The nanobody covered a patch on an actinomycete NUDIX hydrolase where a strand runs beside a helix and the loop that follows it, a surface of small hydrophobic side chains and exposed backbone. All structures and binding outcomes here are computed predictions, with no experimental measurements behind them.

Target sequence: MKTCDNTSVGIVITDHQGRYLMFDRATFPPGTAPAAGHIDDHGTAEDAGRAEVEEELGLTVTGLTHVTGGWRDNPCRRLPGARSTGHCHEWTVYRAIVTGDLTPSAHETKNVRWITPDALQELADRTVAYAQGRIADAEFEAAPGIERVWMQWLANIAAFNTSPDDLRRVDQLTR

Starting nanobody: EVQLVESGGGLVQAGGSLRLSCVASGISASSLNVAWYRQPPGNERDWVATIAILGTRYADSVKGRFTVSRDNAKNTLYLQMNSLEPEDTATYYCWDINREIWGQGTLVTVSS

Predicted complex (target, then binder):
């Protein structure tokens, strides 16, 4: 198991219709998310982002724009890095335009799909409802919303609407 | 160094309009994800609206009355406030989401 390098690259793939390519994570942490990964030995954050899109989805990046980022306490499966117990990452988040045929990694992704803004809002509302205590643990685990860290990044780029108080509640989730 | 400076606040009658400006320096306004917040007297800061690279969002309390926009030539972000109500009285702030930088604020007072 690799050591956490305290980095993450995230890639929000959009189409000309304003939809988002996302999937249910097959790995920890669970939830619906865009492609993401550590930088590791891929070189720059851009190099890592292109690599993750190809590895997870089989797509080629043709345009890449930095859109948000920052430090977040978020869980990952790796051994703890030098900066933390493996729960803190410096994120660089891109918006990407892609080409090619979708060939998802079964080891990393489930239910890969183009999500409309309205459908994304519904997933965000589900995660907020869970953070507010309105959905039981077992019910949420069976059908998670948006992965916790991605609630912040997607809100930052106005992909869905939620209050800052609710984002803070989501950030306080331990799962 | 990135800085945000708000202006355009003042006293306005209920039903009136006001446009706030958030002038950016040290970065192009076209690259910013900005949220507008307001702090009513004696209260916490409340989110008002977001203008981001990929879209705009509004709090329910201002939807249909407030509009966010940007003018890249002036390196400025705007909050257009229409149909103002006394409950809109607050100090308004722009917030650089990615860098977590606040402006100094501009006071809006809406009289009955």
């Amino acid at each position: 198991m690799k050591t956490c390098d305290n980095t993450s690259v995230g890639i929000v793939i959009t189409d000309h219709q304003g939809r988002y390519l996302m999937f249910d994570r097959a790995t920890f942490p669970p939830g619906t998310a865009p492609a993401a990964g550590h930088i590791d030995d891929h070189g720059t954050a851009e190099d890592a982002g292109r690599a993750e899109v190809e590895e997870e989805l089989g797509l080629t990046v043709t345009g890449l724009t930095h859109v948000t980022g920052g430090w977040r306490d978020n869980p990952c499966r790796r051994l703890p890095g030098a900066r933390s117990t493996g729960h803190c990452h410096e994120w660089t988040v891109y918006r990407a335009i892609v080409t090619g045929d979708l060939t998802p990694s079964a080891h990393e992704t489930k239910n890969v799909r183009w999500i409309t803004p309205d459908a994304l809002q519904e997933l965000a509302d589900r995660t907020v409802a869970y953070a507010q205590g309105r959905i039981a643990d077992a019910e949420f685990e069976a059908a998670p919303g948006i992965e916790r860290v991605w609630m912040q990044w997607l809100a930052n780029i106005a992909a869905f609407n939620t209050s800052p108080d609710d984002l803070r509640r989501v950030d306080q989730l331990t799962r | 160094e990135v800085q945000l400076v708000e202006s355009g606040g003042g006293l306005v009658q209920a039903g009136g309009s006001l446009r706030l400006s958030c002038v950016a320096s040290g970065i192009s306004a076209s690259s910013l994800n900005v949220a507008w917040y307001r702090q009513p007297p004696g209260n916490e800061r409340d989110w008002v609206a977001t203008i981001a690279i990929l879209g705009t969002r509004y709090a329910d309390s201002v939807k249909g009355r407030f509009t966010v926009s940007r003018d890249n030539a002036k390196n400025t972000l705007y909050l257009q406030m229409n149909s103002l109500e006394p409950e809109d009285t607050a100090t308004y702030y722009c917030w650089d989401i990615n860098r977590e930088i606040w402006g100094q604020g501009t006071l809006v007072t809406v009289s009955s």

Numbering is sequential along each chain, not by an antibody scheme. Every mutation was in the binder, and each mutant was built on and compared with the template, the best design up to that point.

## Mutant 1: p.Arg57Phe

Arg57 in CDR2 hydrogen-bonded to the target's backbone at Ala158 and Ala159 and lay against Ala158, Phe160 and Asn161. In the model, p.Arg57Phe weakened binding, and the template was kept. No reliable pose emerged, but a rigid ring may have followed this loop less well than a flexible chain.

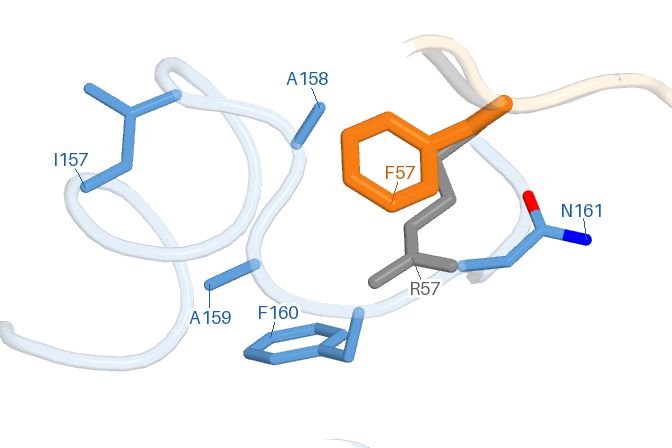
p.Arg57Phe laid onto the template's pose near target Ile157 to Asn161, with the old side chain gray, the new one orange and target residues blue. Each close-up shows one of several predicted models, with close polar atoms joined by dashes; the text follows the consensus of the predictions, so the two can differ.

## Mutant 2: p.Asn33Lys, p.Gly55Gln

Asn33 in CDR1 bonded to the backbone of target Val67, while Gly55 in CDR2 only grazed Ile157 and Ala158. Together, p.Asn33Lys and p.Gly55Gln were predicted to disfavor complex formation strongly and were dropped. The binder could not be placed with confidence; either longer side chain might have crowded the interface.

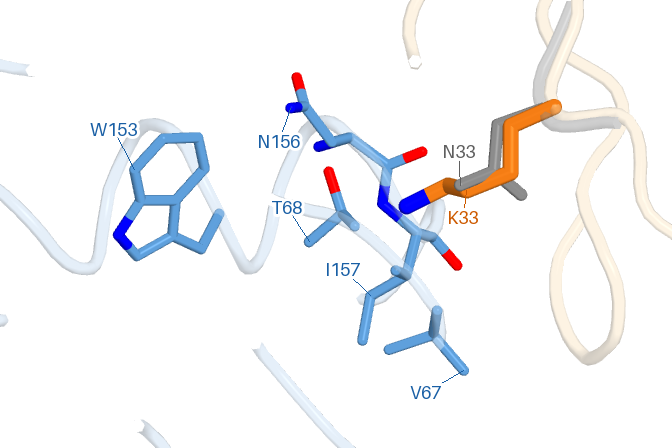
p.Asn33Lys laid onto the template's pose near target Val67, Trp153 and Asn156.

## Mutant 3: p.Gly55Asn

Here Gly55, with its faint contact to target Ile157 and Ala158, was changed alone. The p.Gly55Asn variant was a stronger predicted binder and became the template. Asn55 hydrogen-bonded to the target's Tyr20 and Ile157 backbone and rested on Ala158. Elsewhere, binder Leu54 reached Val67 and binder Tyr37 left Pro164. A short amide apparently reached polar partners that glycine had left unused.

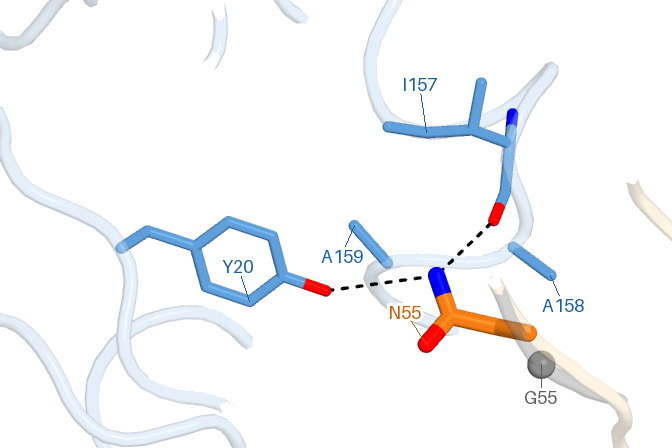
p.Gly55Asn beside target Tyr20, Ile157 and Ala158.

## Mutant 4: p.Ala52Gly, p.Arg57Leu

Ala52 in CDR2 sat on target Ile157, and Arg57 still bonded to the loop backbone. The predicted verdict on p.Ala52Gly with p.Arg57Leu was a roughly equivalent binder, so the template stood. Gly52 made only glancing contact, and Leu57 kept the packing on target Ala158, Phe160 and Asn161 without the hydrogen bonds. Binder Tyr37 and Trp95 settled on Pro164, perhaps offsetting these losses and others at binder Asn33 and Asn98. Arginine's polar tip seemed dispensable in this combination.

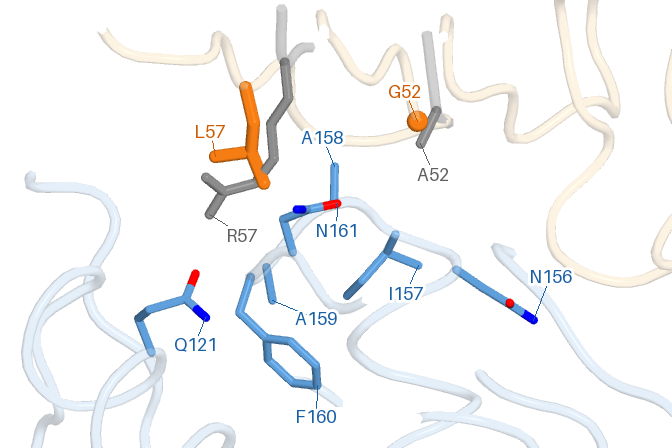
p.Arg57Leu and p.Ala52Gly along target Asn156 to Asn161.

## Mutant 5: p.Asn33Thr, p.Asn98Gln

In the template, Asn33 bonded to the target's backbone at Val67 and Asn156, and Asn98 in CDR3 bonded to Thr68 and Asn156. With p.Asn33Thr and p.Asn98Gln, modelled binding was tighter, and both were carried forward.

Thr33 packed on target Asn156 and kept the bond to its backbone, while Gln98 bridged Asn156 and the Gly69 backbone. Binder Tyr37 and Trp95 gained Pro164 and binder Trp47 bonded to Asn161, although Arg57 lost its backbone bonds. The whole interface may have seated better, and neither mutation could be credited alone.

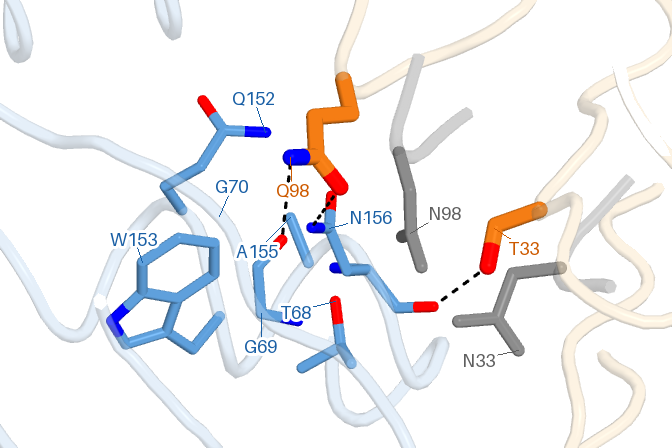
p.Asn98Gln and p.Asn33Thr near target Thr68, Gly69 and Asn156.

## Mutant 6: p.Asn55Arg

Asn55 linked the target's Tyr20 and Ile157 backbone before p.Asn55Arg replaced it. Predicted binding fell sharply, and the template was retained. Arg55 still lay on target Ala158 and bonded to its backbone, but both original hydrogen bonds were gone. Arginine was probably too long to reproduce the amide's close geometry.

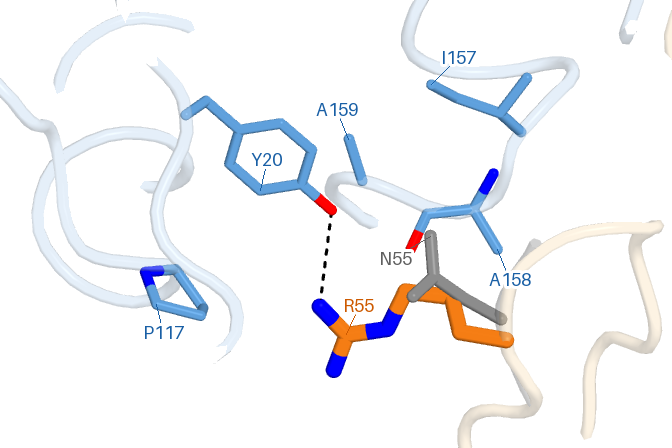
p.Asn55Arg near target Tyr20, Ile157 and Ala158.

## Mutant 7: p.Asn55Gly, p.Glu100Asp

p.Asn55Gly removed that same amide, and p.Glu100Asp shortened a CDR3 residue that formed a salt bridge with target Arg168. The pair weakened computed binding and was set aside. Asp100 preserved the salt bridge, whereas Gly55 merely brushed target Ala158. Position 55 was the likelier cause, since glycine had already ranked below asparagine there.

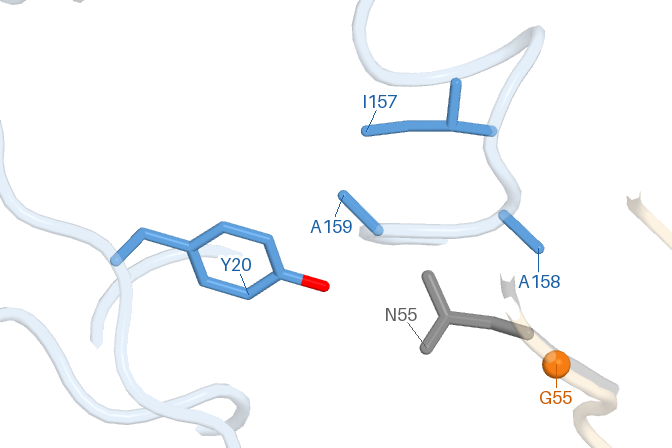
p.Asn55Gly near target Tyr20, Ile157 and Ala158.

## Mutant 8: p.Asn55Ile, p.Glu100Gln

p.Asn55Ile made the partner of target Tyr20 and Ile157 nonpolar, and p.Glu100Gln neutralized the partner of Arg168. The model suggested that these disfavored complex formation, and neither was kept. Ile55 packed on target Ala158 without hydrogen bonding, and Gln100 still bonded to Arg168. Binder Trp47, Leu54 and Arg57 also lost contacts. Packing alone probably could not replace the amide at 55, though the lost charge may have contributed.

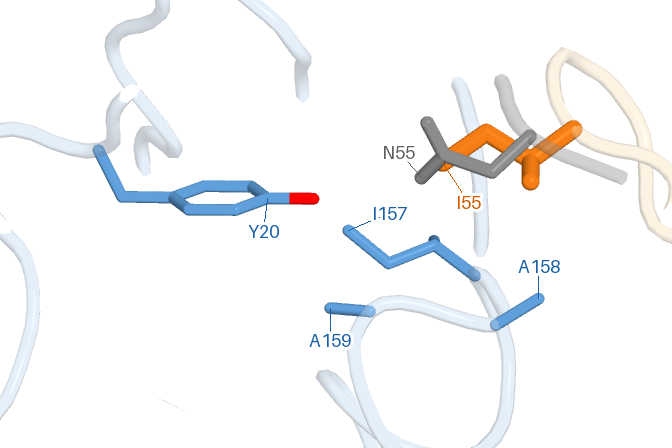
p.Asn55Ile near target Tyr20, Ile157 and Ala158.

## Mutant 9: p.Thr33Tyr, p.Leu54Arg

Thr33 sat against target Asn156, and Leu54 in CDR2 lay among Val67, Arg95 and Ile157. The variant with p.Thr33Tyr and p.Leu54Arg was a much weaker predicted binder and was discarded. It had no dependable pose. A large ring at 33 might have clashed, or arginine at 54 might have been repelled by the target's Arg95.

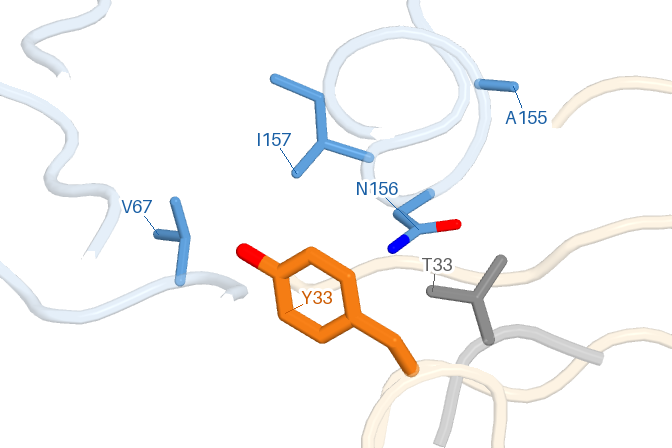
p.Thr33Tyr near target Val67, Asn156 and Ile157.

## Mutant 10: p.Ile53Arg, p.Leu54Trp

Ile53 and Leu54 both covered target Val67, with Leu54 extending to Arg95 and Ile157. For p.Ile53Arg with p.Leu54Trp, the prediction was a severely impaired binder, leaving the template unchanged. Arg53 only skimmed target Thr65 and His66, and Trp54 kept Arg95 and Ile157 but left Val67. Binder Asn55 traded its usual hydrogen bonds for one to the Ala158 backbone. Uncovering Val67 and disturbing Asn55 plausibly outweighed a new bond from binder Tyr37 to the Thr162 backbone.

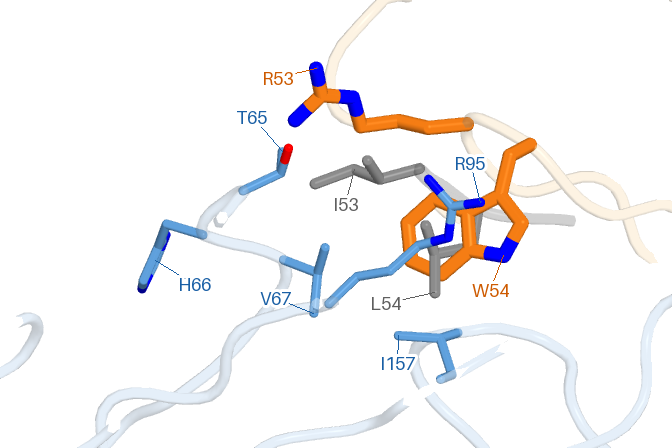
p.Leu54Trp and p.Ile53Arg near target His66, Val67, Arg95 and Ile157.

## Mutant 11: p.Ala52Thr, p.Asn55Phe

Ala52 rested on the target's Ile157, and Asn55 bonded to that residue's backbone and to Tyr20. With p.Ala52Thr and p.Asn55Phe, modelled binding was far looser, and both were rejected. No trustworthy pose was found. Added bulk at either site, or loss of the amide, could have been responsible.

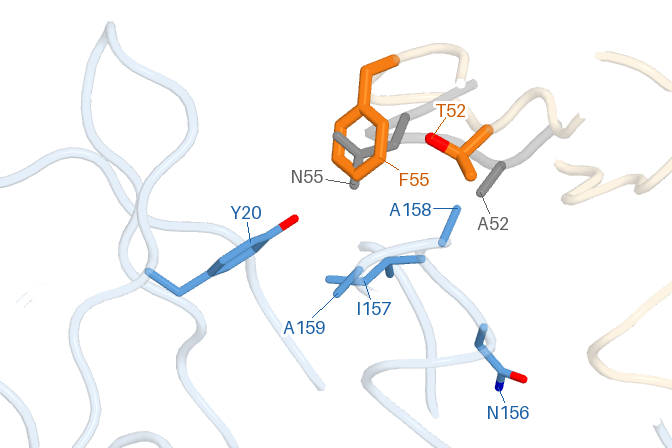
p.Asn55Phe and p.Ala52Thr near target Tyr20, Ile157 and Ala158.

## Mutant 12: p.Gln98Asn, p.Glu100Phe

Gln98 bridged target Gly69 and Asn156, and Glu100 paired with Arg168. With p.Gln98Asn, which restored the starting residue, and p.Glu100Phe, predicted binding rose, making this the template.

Asn98 kept both hydrogen bonds and also packed on target Asn156. Phe100 lay against Leu167 and Arg168, and binder Ile97 gained a backbone bond to Gln152, while Trp47 lost its bond to Asn161. An aromatic ring can cover both leucine and the flank of arginine, which may have repaid the lost salt bridge, although its contribution was not isolated.

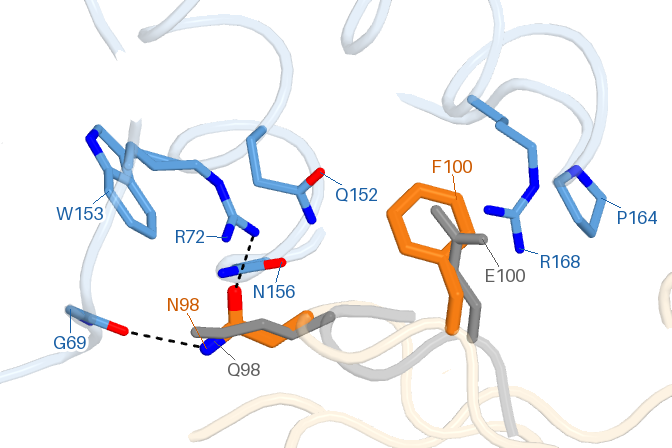
p.Gln98Asn and p.Glu100Phe near target Gly69, Asn156 and Arg168.

## Mutant 13: p.Ala52Ile, p.Ile53Val

Ala52 touched target Ile157, and Ile53 touched Val67. Combining p.Ala52Ile with p.Ile53Val greatly weakened predicted binding, so the template stayed. The pose was too uncertain to interpret, but branched bulk at 52 seemed more suspect than the modest trim at 53.

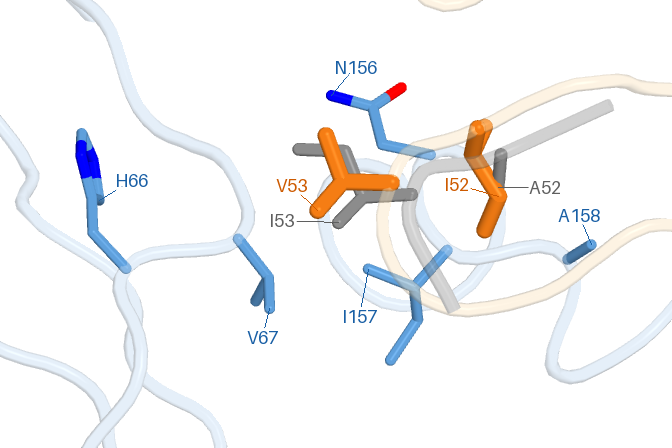
p.Ala52Ile and p.Ile53Val near target Val67 and Ile157.

## Mutant 14: p.Arg57Tyr, p.Phe100Val

Arg57 now lay on target Ala158 and Phe160, and Phe100 on Leu167 and Arg168. p.Arg57Tyr and p.Phe100Val were expected to disfavor the complex heavily and were not adopted. No convincing pose resulted. The ring at 57 recalled mutant 1, but valine may also have been too small to cover the site at 100.

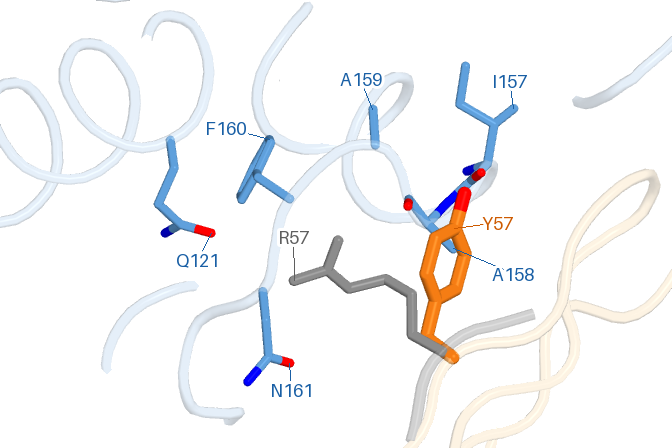
p.Arg57Tyr laid onto the template's pose near target Ala158, Phe160 and Asn161.

## Mutant 15: p.Ala52Met

Ala52, against target Ile157, was changed on its own. The p.Ala52Met variant was a far weaker predicted binder and was not retained. It also lacked a credible pose. Taken with the threonine, isoleucine and glycine variants, this suggested room for little more than a methyl group.

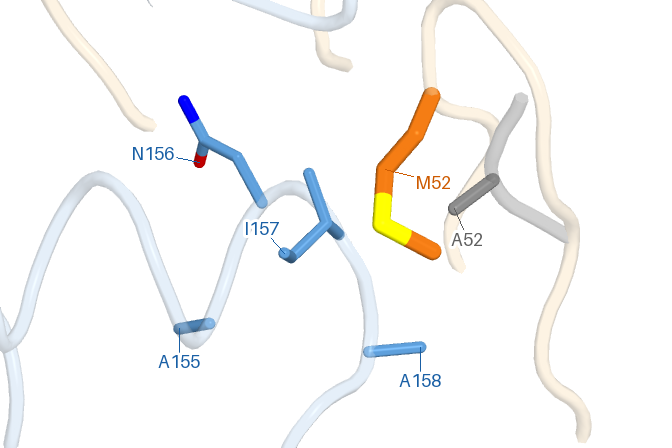
p.Ala52Met near target Asn156, Ile157 and Ala158.

## The best design and what the target favors

Mutant 12 was the best overall, with a confidently modelled interface and far better predicted binding than the start. Its net changes were p.Asn33Thr, p.Gly55Asn and p.Glu100Phe.

Final nanobody: EVQLVESGGGLVQAGGSLRLSCVASGISASSLTVAWYRQPPGNERDWVATIAILNTRYADSVKGRFTVSRDNAKNTLYLQMNSLEPEDTATYYCWDINRFIWGQGTLVTVSS

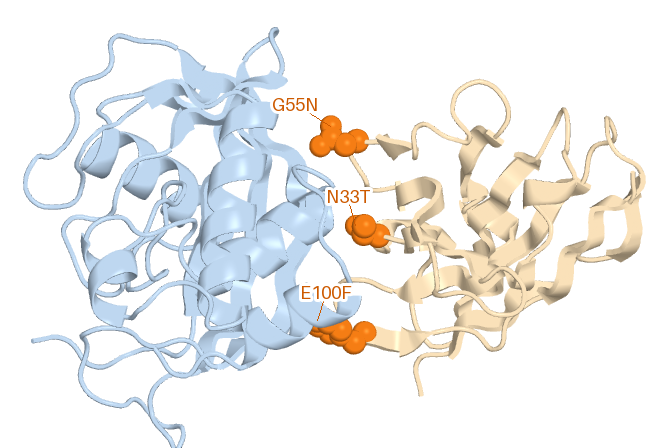
The final complex, with the target pale blue, the binder pale orange and side chains that differ from the start as orange spheres.

The predictions favored compact polar residues around the target's helix: threonine at binder position 33 and asparagine at 98 against Asn156, and asparagine at 55 against the Ile157 backbone. Asn55 was the only gain shown in isolation, although its bond to Tyr20 was absent from the final model.

They also favored a tiny residue at binder position 52 against Ile157, aliphatic residues at 53 and 54 over Val67, and a flexible, nonaromatic chain at 57 along the loop. Binder Tyr37, Trp95 and Trp102 covered target Pro164, and phenylalanine at 100 suited Leu167 and Arg168 without needing a salt bridge.

The changes to avoid, by these predictions, were enlarging Ala52, replacing Asn55 and placing a ring at 57. Long or bulky residues at 33, 53 and 54 also fared badly, though they were tested only in pairs.